# Tuning a minibinder against CbiX

The target was the cobalamin biosynthesis protein CbiX from an unclassified Candidatus Omnitrophota organism, possibly a single domain of it.

Target sequence: MKHFLVVSHGSRSPKTKQEMTALVAKLKEKVRSGQVSYAFLEIESPSIPQAVDNSVKEGAAEIVLVLNFLNPGRHVDEDVPRIVQEAQKKYPKVSFRITQPVGQHSKIVDLFLDMM

Starting minibinder, 81 residues: NMIKKIEIDVEKDKKGNWQFNFIVYRENGEIDYPTVIVKIKPKEAERLHEKMKKALEEAPPKELEKLLKEFKEELEDINKQ

Predicted complex (target, then binder):
């Protein structure tokens, strides 16, 4: 079974978790198969390791970390990959993948134009 | 979607099996984490680890996809013996 973890940085604002909850609910309505949840790199729970642990307990065979970031940077290039490497070692029967940041997707220009 | 580089780490698990953990960095920023688990002797695990690490470090990027496939097949063939 495939699990999608939408990963955000995290913040001290409760609005961040509220927005992620809403996004995940909408994604669940559209995804054909698999589970969707969220995780935070810092500050808020669940952390990425906690979300991975929960996905494995729910029977995930594949975990895809969908990076809710606009730009590459230390978090995208170093922090998240290091965390997932530790998850790989802990759960060797689970396959892991990290997407490019959402902001690097080819549709990002169309999205900006729609908002303009 | 071409592979930029591949790293490998090899660990023994609590059941006595060997985890060959690959980290596949792609040019578009995606990263895949495939793992193959095999039951082999420690000396053979060390030999395969050094062979594969050297080959992955020395190969040009355009050959990495083929090399990864070959190594995964080699490890999976061990499980069939």
């Amino acid at each position: 079974m495939k699990h999608f973890l939408v990963v955000s940085h995290g913040s001290r604002s409760p609005k961040t978790k509220q927005e992620m909850t809403a996004l995940v609910a909408k994604l669940k309505e559209k995804v054909r198969s698999g589970q969707v949840s969220y995780a935070f790199l810092e500050i808020e729970s669940p952390s990425i390791p906690q979300a991975v642990d929960n996905s494995v307990k729910e029977g995930a065979a594949e975990i895809v970390l969908v990076l809710n970031f606009l730009n590459p940077g230390r978090h995208v290039d170093e922090d998240v990959p290091r965390i997932v490497q530790e998850a790989q070692k802990k759960y060797p029967k689970v396959s892991f993948r990290i997407t490019q940041p959402v902001g690097q997707h080819s549709k990002i220009v169309d999205l900006f134009l729609d908002m303009m | 979607n071409m592979i930029k580089k591949i790293e490998i780490d090899v660990e023994k698990d609590k059941k006595g099996n060997w985890q060959f953990n690959f980290i596949v960095y792609r040019e578009n920023g995606e990263i895949d984490y495939p793992t193959v688990i095999v039951k082999i002797k420690p000396k053979e695990a060390e030999r395969l680890h050094e062979k594969m690490k050297k080959a992955l470090e020395e190969a040009p990027p355009k050959e990495l996809e083929k090399l990864l496939k070959e190594f995964k097949e080699e490890l999976e063939d061990i499980n069939k013996q």

The site on the target comprised a helix carrying Pro81, Val84, Gln85, Gln88 and Lys89, a loop around Pro92, and a strand from Ser95 to Ile98, followed by Thr99 and Gln100. The binder's third strand paired with that target strand through the backbones of binder Ile31 and Tyr33, while its second strand faced the helix. All structures and outcomes here were computed rather than measured, so real binding may differ.

## 1. p.Glu7Lys, p.Asn21Met, p.Tyr33Ile, p.Ile37Thr

Binder Tyr33 lay against target Val84, Gln85, Gln88, Phe96 and Ile98. Binder Asn21 touched target Gln88, Ile37 touched target Pro92, and Glu7 had no lasting partner. Set against the starting design, this candidate was predicted to bind far more weakly.

Ile33 reached only target Val84 and Gln85, and its backbone pairing with Phe96 disappeared. A short, branched side chain probably could not span helix and strand as the ring had.

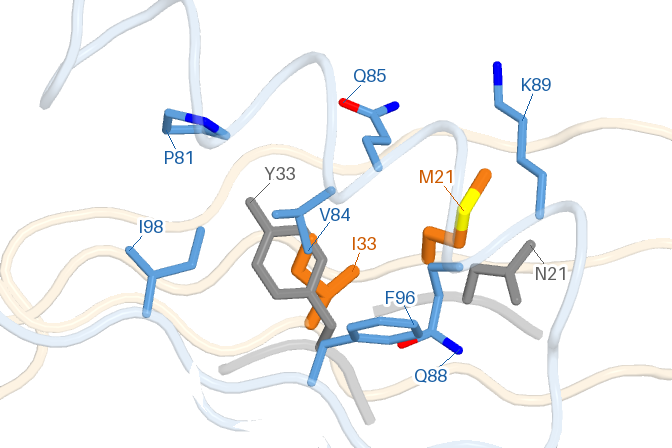
Binder p.Tyr33Ile and p.Asn21Met near target Val84, Gln88 and Phe96, with old side chains gray, new ones orange and target residues blue. Only one of the repeated predictions is pictured each time, with dashes for its possible hydrogen bonds; the discussion ignores those that don't recur across predictions.

## 2. p.Gln19Lys, p.Asp32His, p.Tyr33Arg, p.Ile37Leu

Binder Gln19 hydrogen-bonded to the backbone of target Lys89, Asp32 met target Arg97, Tyr33 bridged helix and strand, and Ile37 met target Pro92. The predicted binding verdict was strongly unfavorable.

No reliable bound arrangement emerged. Placing arginine's charge among nonpolar target residues was a plausible cause, though it was not tested alone.

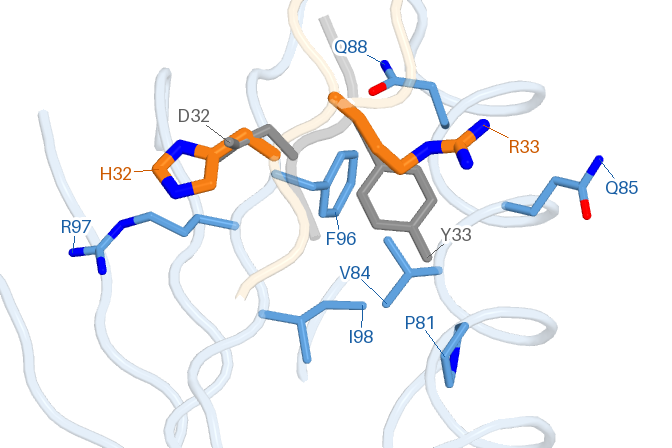
Binder p.Tyr33Arg and p.Asp32His with target Val84, Phe96 and Arg97.

## 3. p.Glu11Ala, p.Ile23Leu, p.Glu30Leu, p.Tyr33Phe

Binder Glu11, Ile23 and Glu30 touched target Lys89, Gln85 and Thr99, respectively, and Tyr33 hydrogen-bonded to the backbone of target Pro81. The prediction flagged a possible large affinity loss.

Phe33 kept the ring's packing without that hydrogen bond, and both leucines kept their predecessors' partners. Ala11 lost target Lys89, and binder Thr35 slipped off target Pro92. Several small losses may have added up, and no single mutation could be blamed.

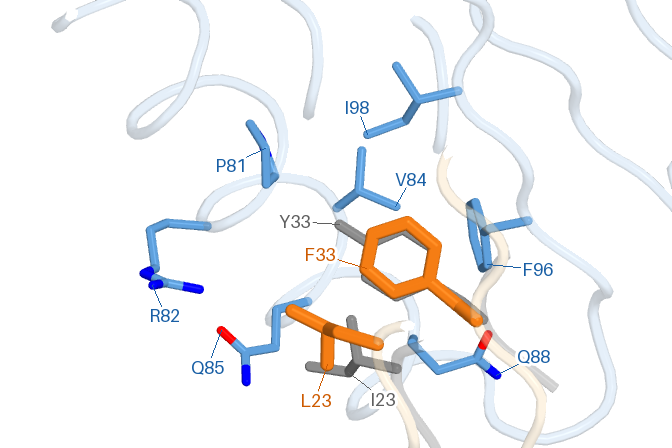
Binder p.Tyr33Phe and p.Ile23Leu beside target Pro81, Gln85 and Phe96.

## 4. p.Ile31Phe, p.Asp32Glu, p.Tyr33Asn, p.Thr35Asn

These mutations all fell on the binder's third strand. Flanking Asp32 and Tyr33, Ile31 touched target Pro81 and Ile98, and Thr35 hydrogen-bonded to target Gln88. Compared with the running best, the variant was modelled as a much weaker binder.

Its placement was uncertain. Small, polar Asn33 seemed unlikely to replace the ring's broad packing.

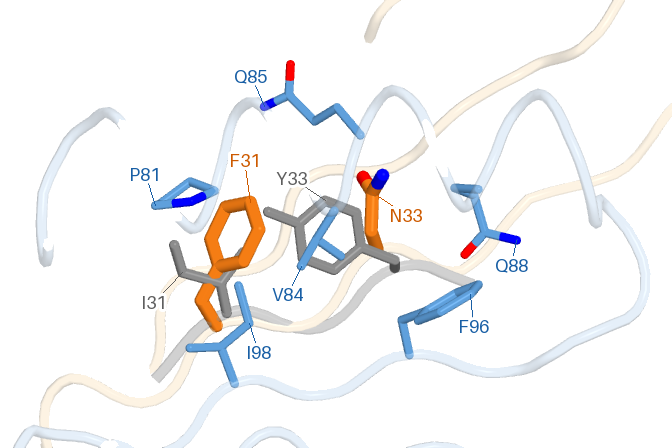
Binder p.Tyr33Asn and p.Ile31Phe near target Pro81, Phe96 and Ile98.

## 5. p.Glu30Asp, p.Thr35Ser

Binder Glu30 rested on target Thr99, while Thr35 engaged target Gln88 and Pro92. For this pair, the computed verdict was strongly unfavorable.

Asp30 formed a salt bridge with target Arg97 and a hydrogen bond to the Gln100 backbone. Ser35 kept its bond to target Gln88 but left Pro92, and binder Ile31 left target Pro81. These mixed changes did not explain so large a drop.

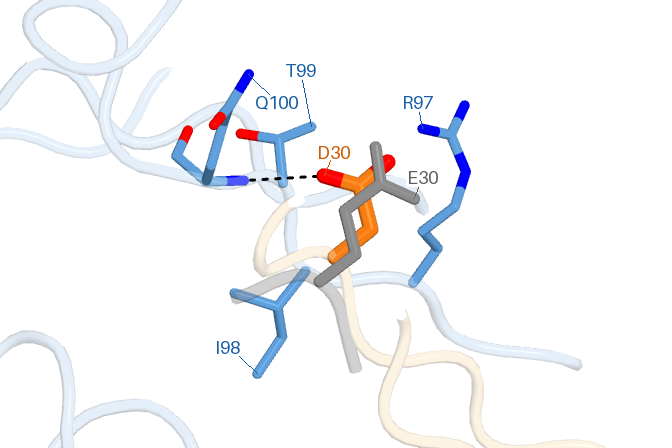
Binder p.Glu30Asp with target Arg97, Thr99 and Gln100.

## 6. p.Ile23Leu, p.Ile31Met, p.Pro34Glu, p.Ile37Lys

Binder Ile23, Ile31 and Ile37 contacted target Gln85, Ile98 and Pro92, respectively, and the Pro34 backbone bonded to target Gln88. The candidate was flagged for a steep fall in predicted affinity.

It could not be placed with confidence. Adding charges along a strand that covered partly nonpolar surface may have contributed.

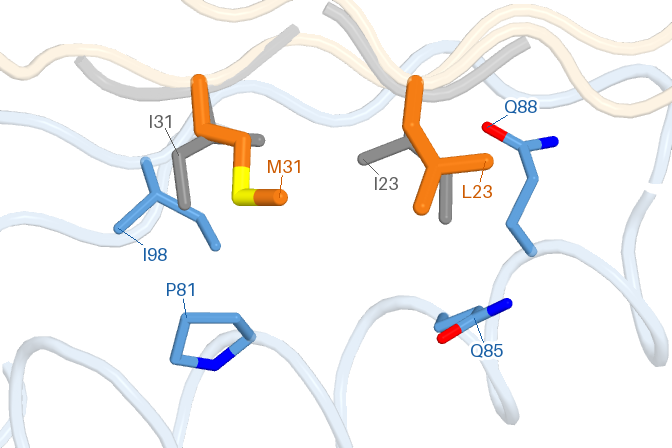
Binder p.Ile31Met and p.Ile23Leu near target Pro81, Gln85 and Ile98.

## 7. p.Asn21Gln, p.Asp32Pro

Binder Asn21 touched target Gln88, and Asp32 touched target Arg97 from the middle of the paired strand. Against the running best, this variant was expected to bind far less well.

No dependable complex resulted. Proline lacks a backbone amide hydrogen and restricts backbone shape, so it probably distorted the strand.

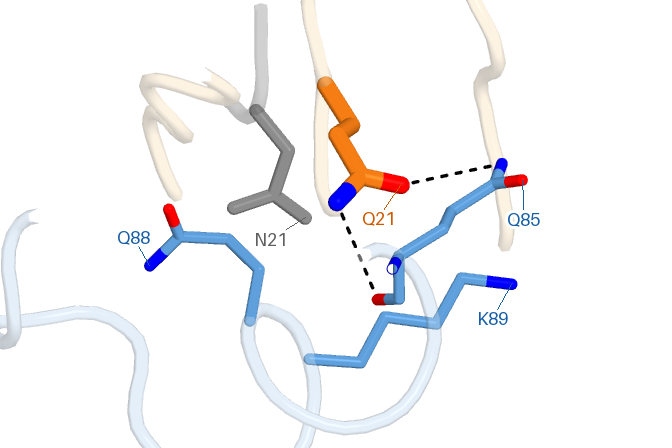
Binder p.Asn21Gln beside target Gln85, Gln88 and Lys89.

## 8. p.Asn21Ile, p.Glu30Met

Nonpolar side chains replaced binder Asn21, beside target Gln88, and binder Glu30, beside target Thr99. The modelled binding verdict was unfavorable.

Ile21 extended its reach to target Lys89, and Met30 to target Arg97. However, the backbones of binder Phe22 and Tyr33 lost hydrogen bonds to target Gln88. The contacts did not reveal which mutation was responsible.

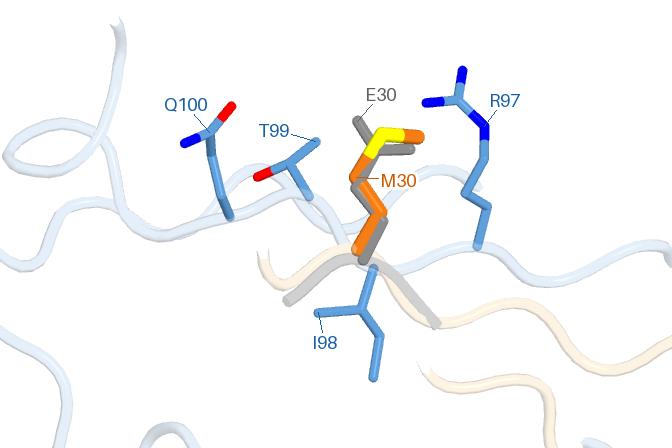
Binder p.Glu30Met with target Arg97 and Thr99.

## 9. p.Asn28His, p.Glu30Leu, p.Ile31Trp

Binder loop residue Asn28 grazed target Gln100, Glu30 met target Thr99, and Ile31 sat against target Pro81 and Ile98. The computation flagged a possible major loss of affinity.

The binding mode was unresolved. Tryptophan may have been too bulky for the space at position 31.

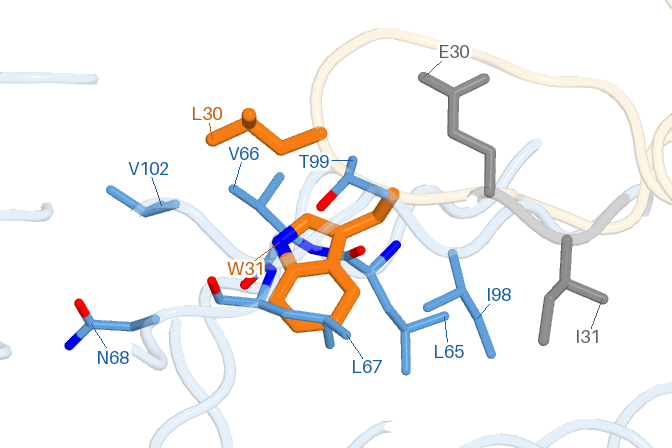
Binder p.Ile31Trp and p.Glu30Leu, laid onto the earlier design's pose, near target Leu65, Leu67, Ile98 and Thr99.

## 10. p.Ile23Leu, p.Asn28Asp, p.Glu30Phe

Binder Ile23 touched target Gln85, while Asn28 and Glu30 lay by target Gln100 and Thr99. Set against the running best, the candidate was a weaker predicted binder.

Leu23 and Asp28 kept the same neighbors, and Phe30 spread across target Arg97, Thr99 and Gln100. Binder Glu7 and Asp32 gained salt bridges to target Arg82 and Arg97, respectively. These gains left the decline unexplained, a reminder that extra contacts need not improve a design.

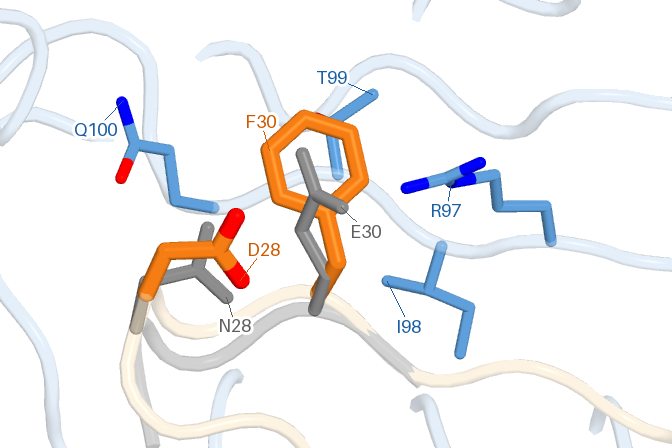
Binder p.Glu30Phe and p.Asn28Asp with target Arg97, Thr99 and Gln100.

## 11. p.Glu11Arg, p.Phe22Ala

Glu11, on the binder's first strand, touched target Lys89, and the backbone of binder Phe22 bonded to target Gln88. Here the predicted verdict was heavily unfavorable.

Arg11 still touched target Lys89, Ala22 only brushed target Gln88, and binder Gln19 and Pro34 lost hydrogen bonds to the target helix. Arginine beside lysine may have been repulsive, or removing the ring may have loosened the binder's fold.

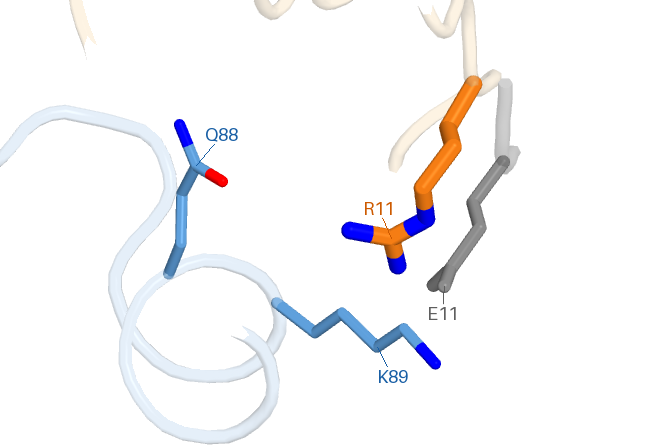
Binder p.Glu11Arg beside target Gln88 and Lys89.

## 12. p.Glu30Asn, p.Pro34Thr, p.Ile37Val

Along the binder's third strand, Glu30 met target Thr99, the Pro34 backbone bonded to target Gln88, and Ile37 met target Pro92. The prediction flagged a possible affinity gain, and all three mutations entered the running best.

Asn30 lay against target Arg97 and hydrogen-bonded to the Gln100 backbone, while Thr34 and Val37 preserved the earlier contacts. Binder Asp32 gained a salt bridge with target Arg97, although binder Arg26 also came near that positive charge. Threonine suits strands better than proline and may have steadied the pairing, but its effect was not isolated.

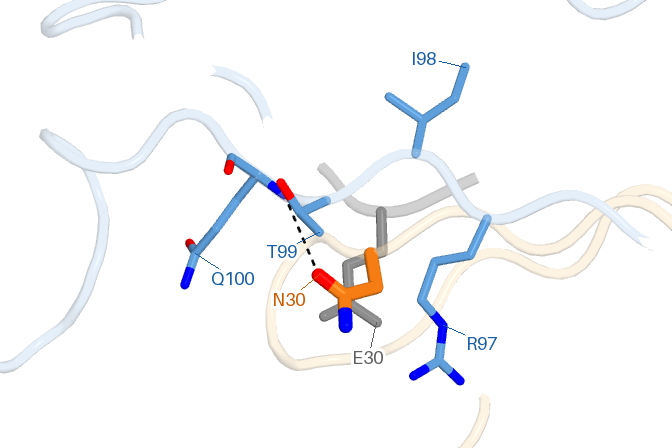
Binder p.Glu30Asn with target Arg97, Thr99 and Gln100.

## 13. p.Arg26Leu, p.Ile31Met, p.Asp32Ser

In the new running best, binder Arg26 sat near target Arg97, Asp32 formed a salt bridge with it, and Ile31 paired with target Ile98. By comparison, this variant was computed to bind much more weakly.

Leu26 removed the like-charge encounter and Met31 kept the backbone pairing, but Ser32 could not form the salt bridge. Binder Asn30 also shifted from target Arg97 to Thr99. Losing the attraction plausibly outweighed relieving the repulsion.

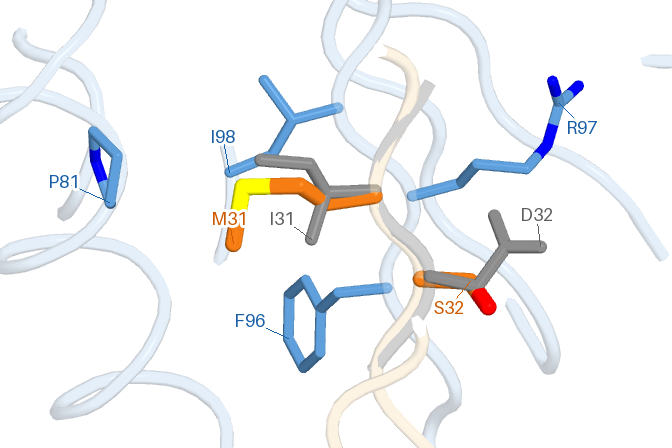
Binder p.Ile31Met and p.Asp32Ser near target Arg97 and Ile98.

## 14. p.Glu11Val, p.Tyr33Phe

Binder Glu11 now formed a salt bridge with target Lys89, and Tyr33 lay against target Val84, Gln88, Phe96 and Ile98. The predicted binding verdict was favorable, and both mutations were carried forward.

Val11 packed against target Lys89, and Phe33 kept the ring's contacts while adding target Gln85. Binder Gln19 and Ile23 also gained packing. Tyr33 had already lost its hydrogen bond to target Pro81, so its hydroxyl was perhaps dispensable. The contrast with candidate 3 suggested that the surrounding mutations mattered.

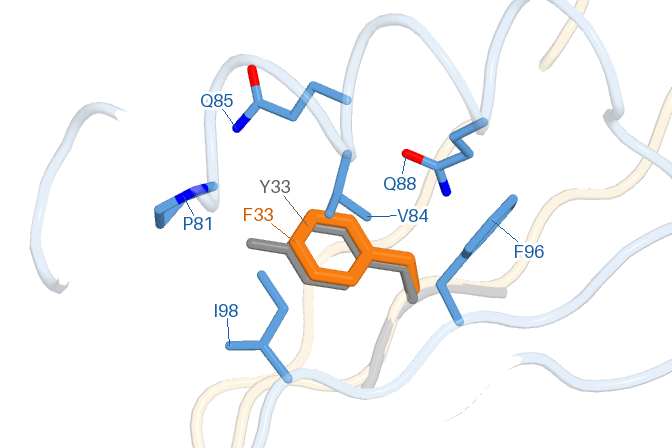
Binder p.Tyr33Phe among target Val84, Gln85, Phe96 and Ile98.

## 15. p.Gly29Gln, p.Asn30Val, p.Ile31Asp, p.Phe33Leu

Binder Gly29 skimmed target Ile98 through Gln100, Asn30 engaged target Arg97 and Gln100, and Ile31 and Phe33 paired with the target strand. The flag was for a large predicted affinity loss.

No trustworthy pose was found. A charge near target Ile98 and removal of the aromatic ring were both plausible causes.

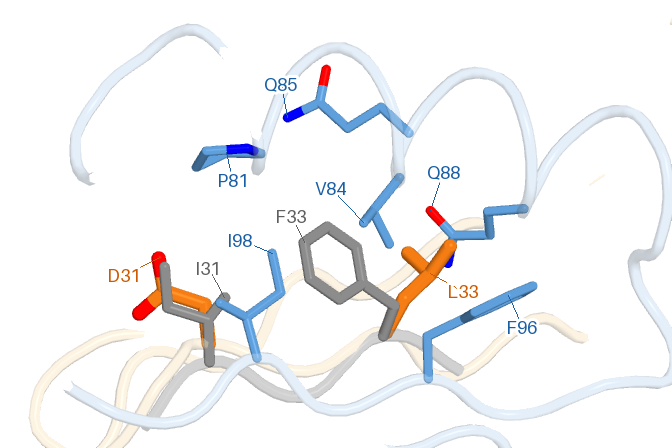
Binder p.Phe33Leu and p.Ile31Asp, laid onto the earlier design's pose, near target Pro81, Phe96 and Ile98.

## 16. p.Gln19Trp, p.Phe33His, p.Thr35Tyr

Binder Gln19 and Thr35 both touched target Pro92 and hydrogen-bonded to the target helix, while Phe33 spanned helix and strand. Against the running best, the candidate was modelled as a far weaker binder.

Its position on the target remained unclear. Large rings may have crowded the target loop, and histidine offered a more polar surface than phenylalanine.

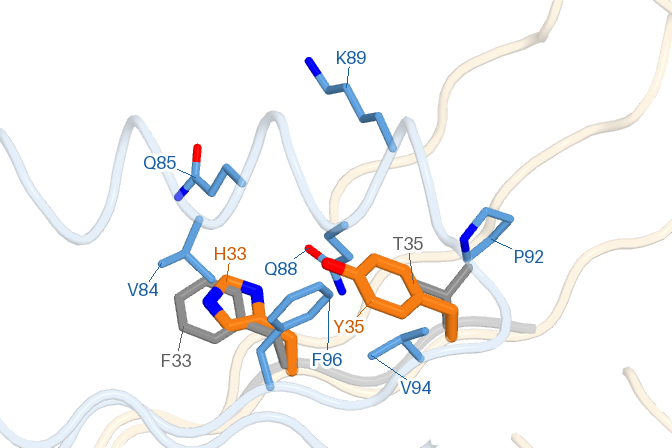
Binder p.Phe33His and p.Thr35Tyr, laid onto the earlier design's pose, near target Gln88, Pro92 and Phe96.

## 17. p.Asn21Ile, p.Thr35Ser, p.Ile40Thr, p.Lys66Arg

Binder Asn21 touched target Gln88, and Thr35 engaged target Gln88 and Pro92. Binder Ile40, in a loop, and Lys66, in a helix, made no lasting target contact. The computed verdict on binding was favorable, and all four mutations were kept.

Ile21 covered target Gln88 and Lys89. Ser35 hydrogen-bonded to target Gln88 and the Pro92 backbone, and binder Asp9 gained a hydrogen bond to target Gln85. Thr40 and Arg66 stayed off the interface. Because Ser35 and Ile21 had appeared in the poorer candidates 5 and 8, any benefit from them probably depended on context.

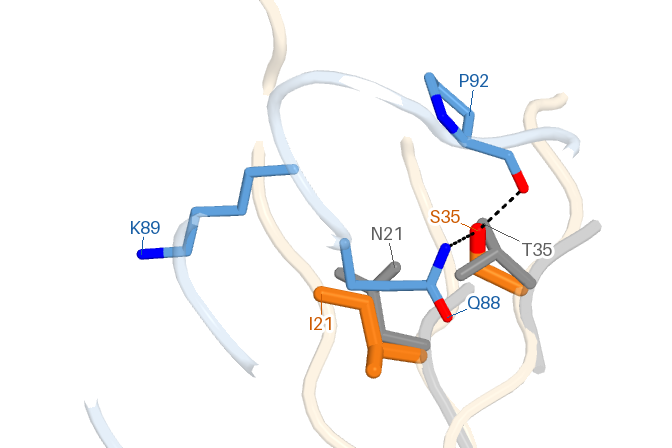
Binder p.Thr35Ser and p.Asn21Ile with target Gln88, Lys89 and Pro92.

## The final design

Candidate 17 was the overall best and was predicted to bind far better than the start. It combined p.Glu11Val, p.Asn21Ile, p.Glu30Asn, p.Tyr33Phe, p.Pro34Thr, p.Thr35Ser, p.Ile37Val, p.Ile40Thr and p.Lys66Arg, and its interface was modelled with confidence.

Final sequence: NMIKKIEIDVVKDKKGNWQFIFIVYRENGNIDFTSVVVKTKPKEAERLHEKMKKALEEAPPKELERLLKEFKEELEDINKQ

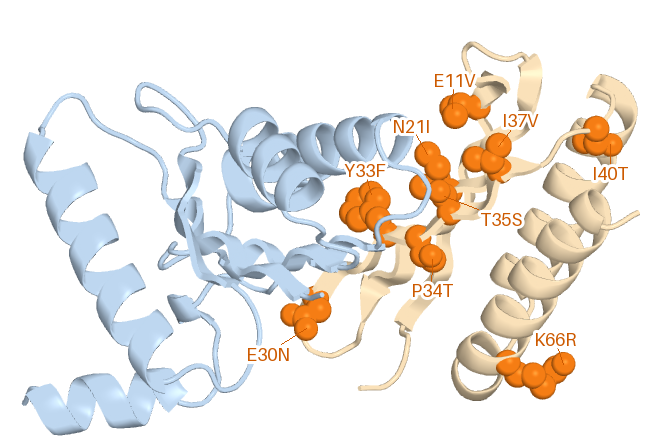
The final complex, with the target pale blue, the binder pale orange and side chains that differ from the start as orange spheres.

## What this target wants from a binder

The predictions favored a binder strand that paired with target Ile98 and Phe96 through binder positions 31 and 33. Position 33 suited phenylalanine or tyrosine, whose ring could span the target's helix and strand. Beside it, the favored binders kept Ile31 and placed Asp32 opposite target Arg97.

Around that center, the best design used compact polar side chains, with Asn30 reaching the backbone of target Gln100 and Ser35 reaching target Gln88, alongside strand-friendly Thr34. Modest nonpolar side chains at binder positions 11, 21 and 37 covered target Gln88, Lys89 and Pro92.

The predictions disfavored candidates with aliphatic, charged or small polar residues, or histidine, at binder position 33. The same held for those replacing binder Ile31 or Asp32, or placing large nonpolar residues at position 30. Every candidate carried several mutations, so these preferences were inferred from combinations, and any one substitution would need reassessing in a new background.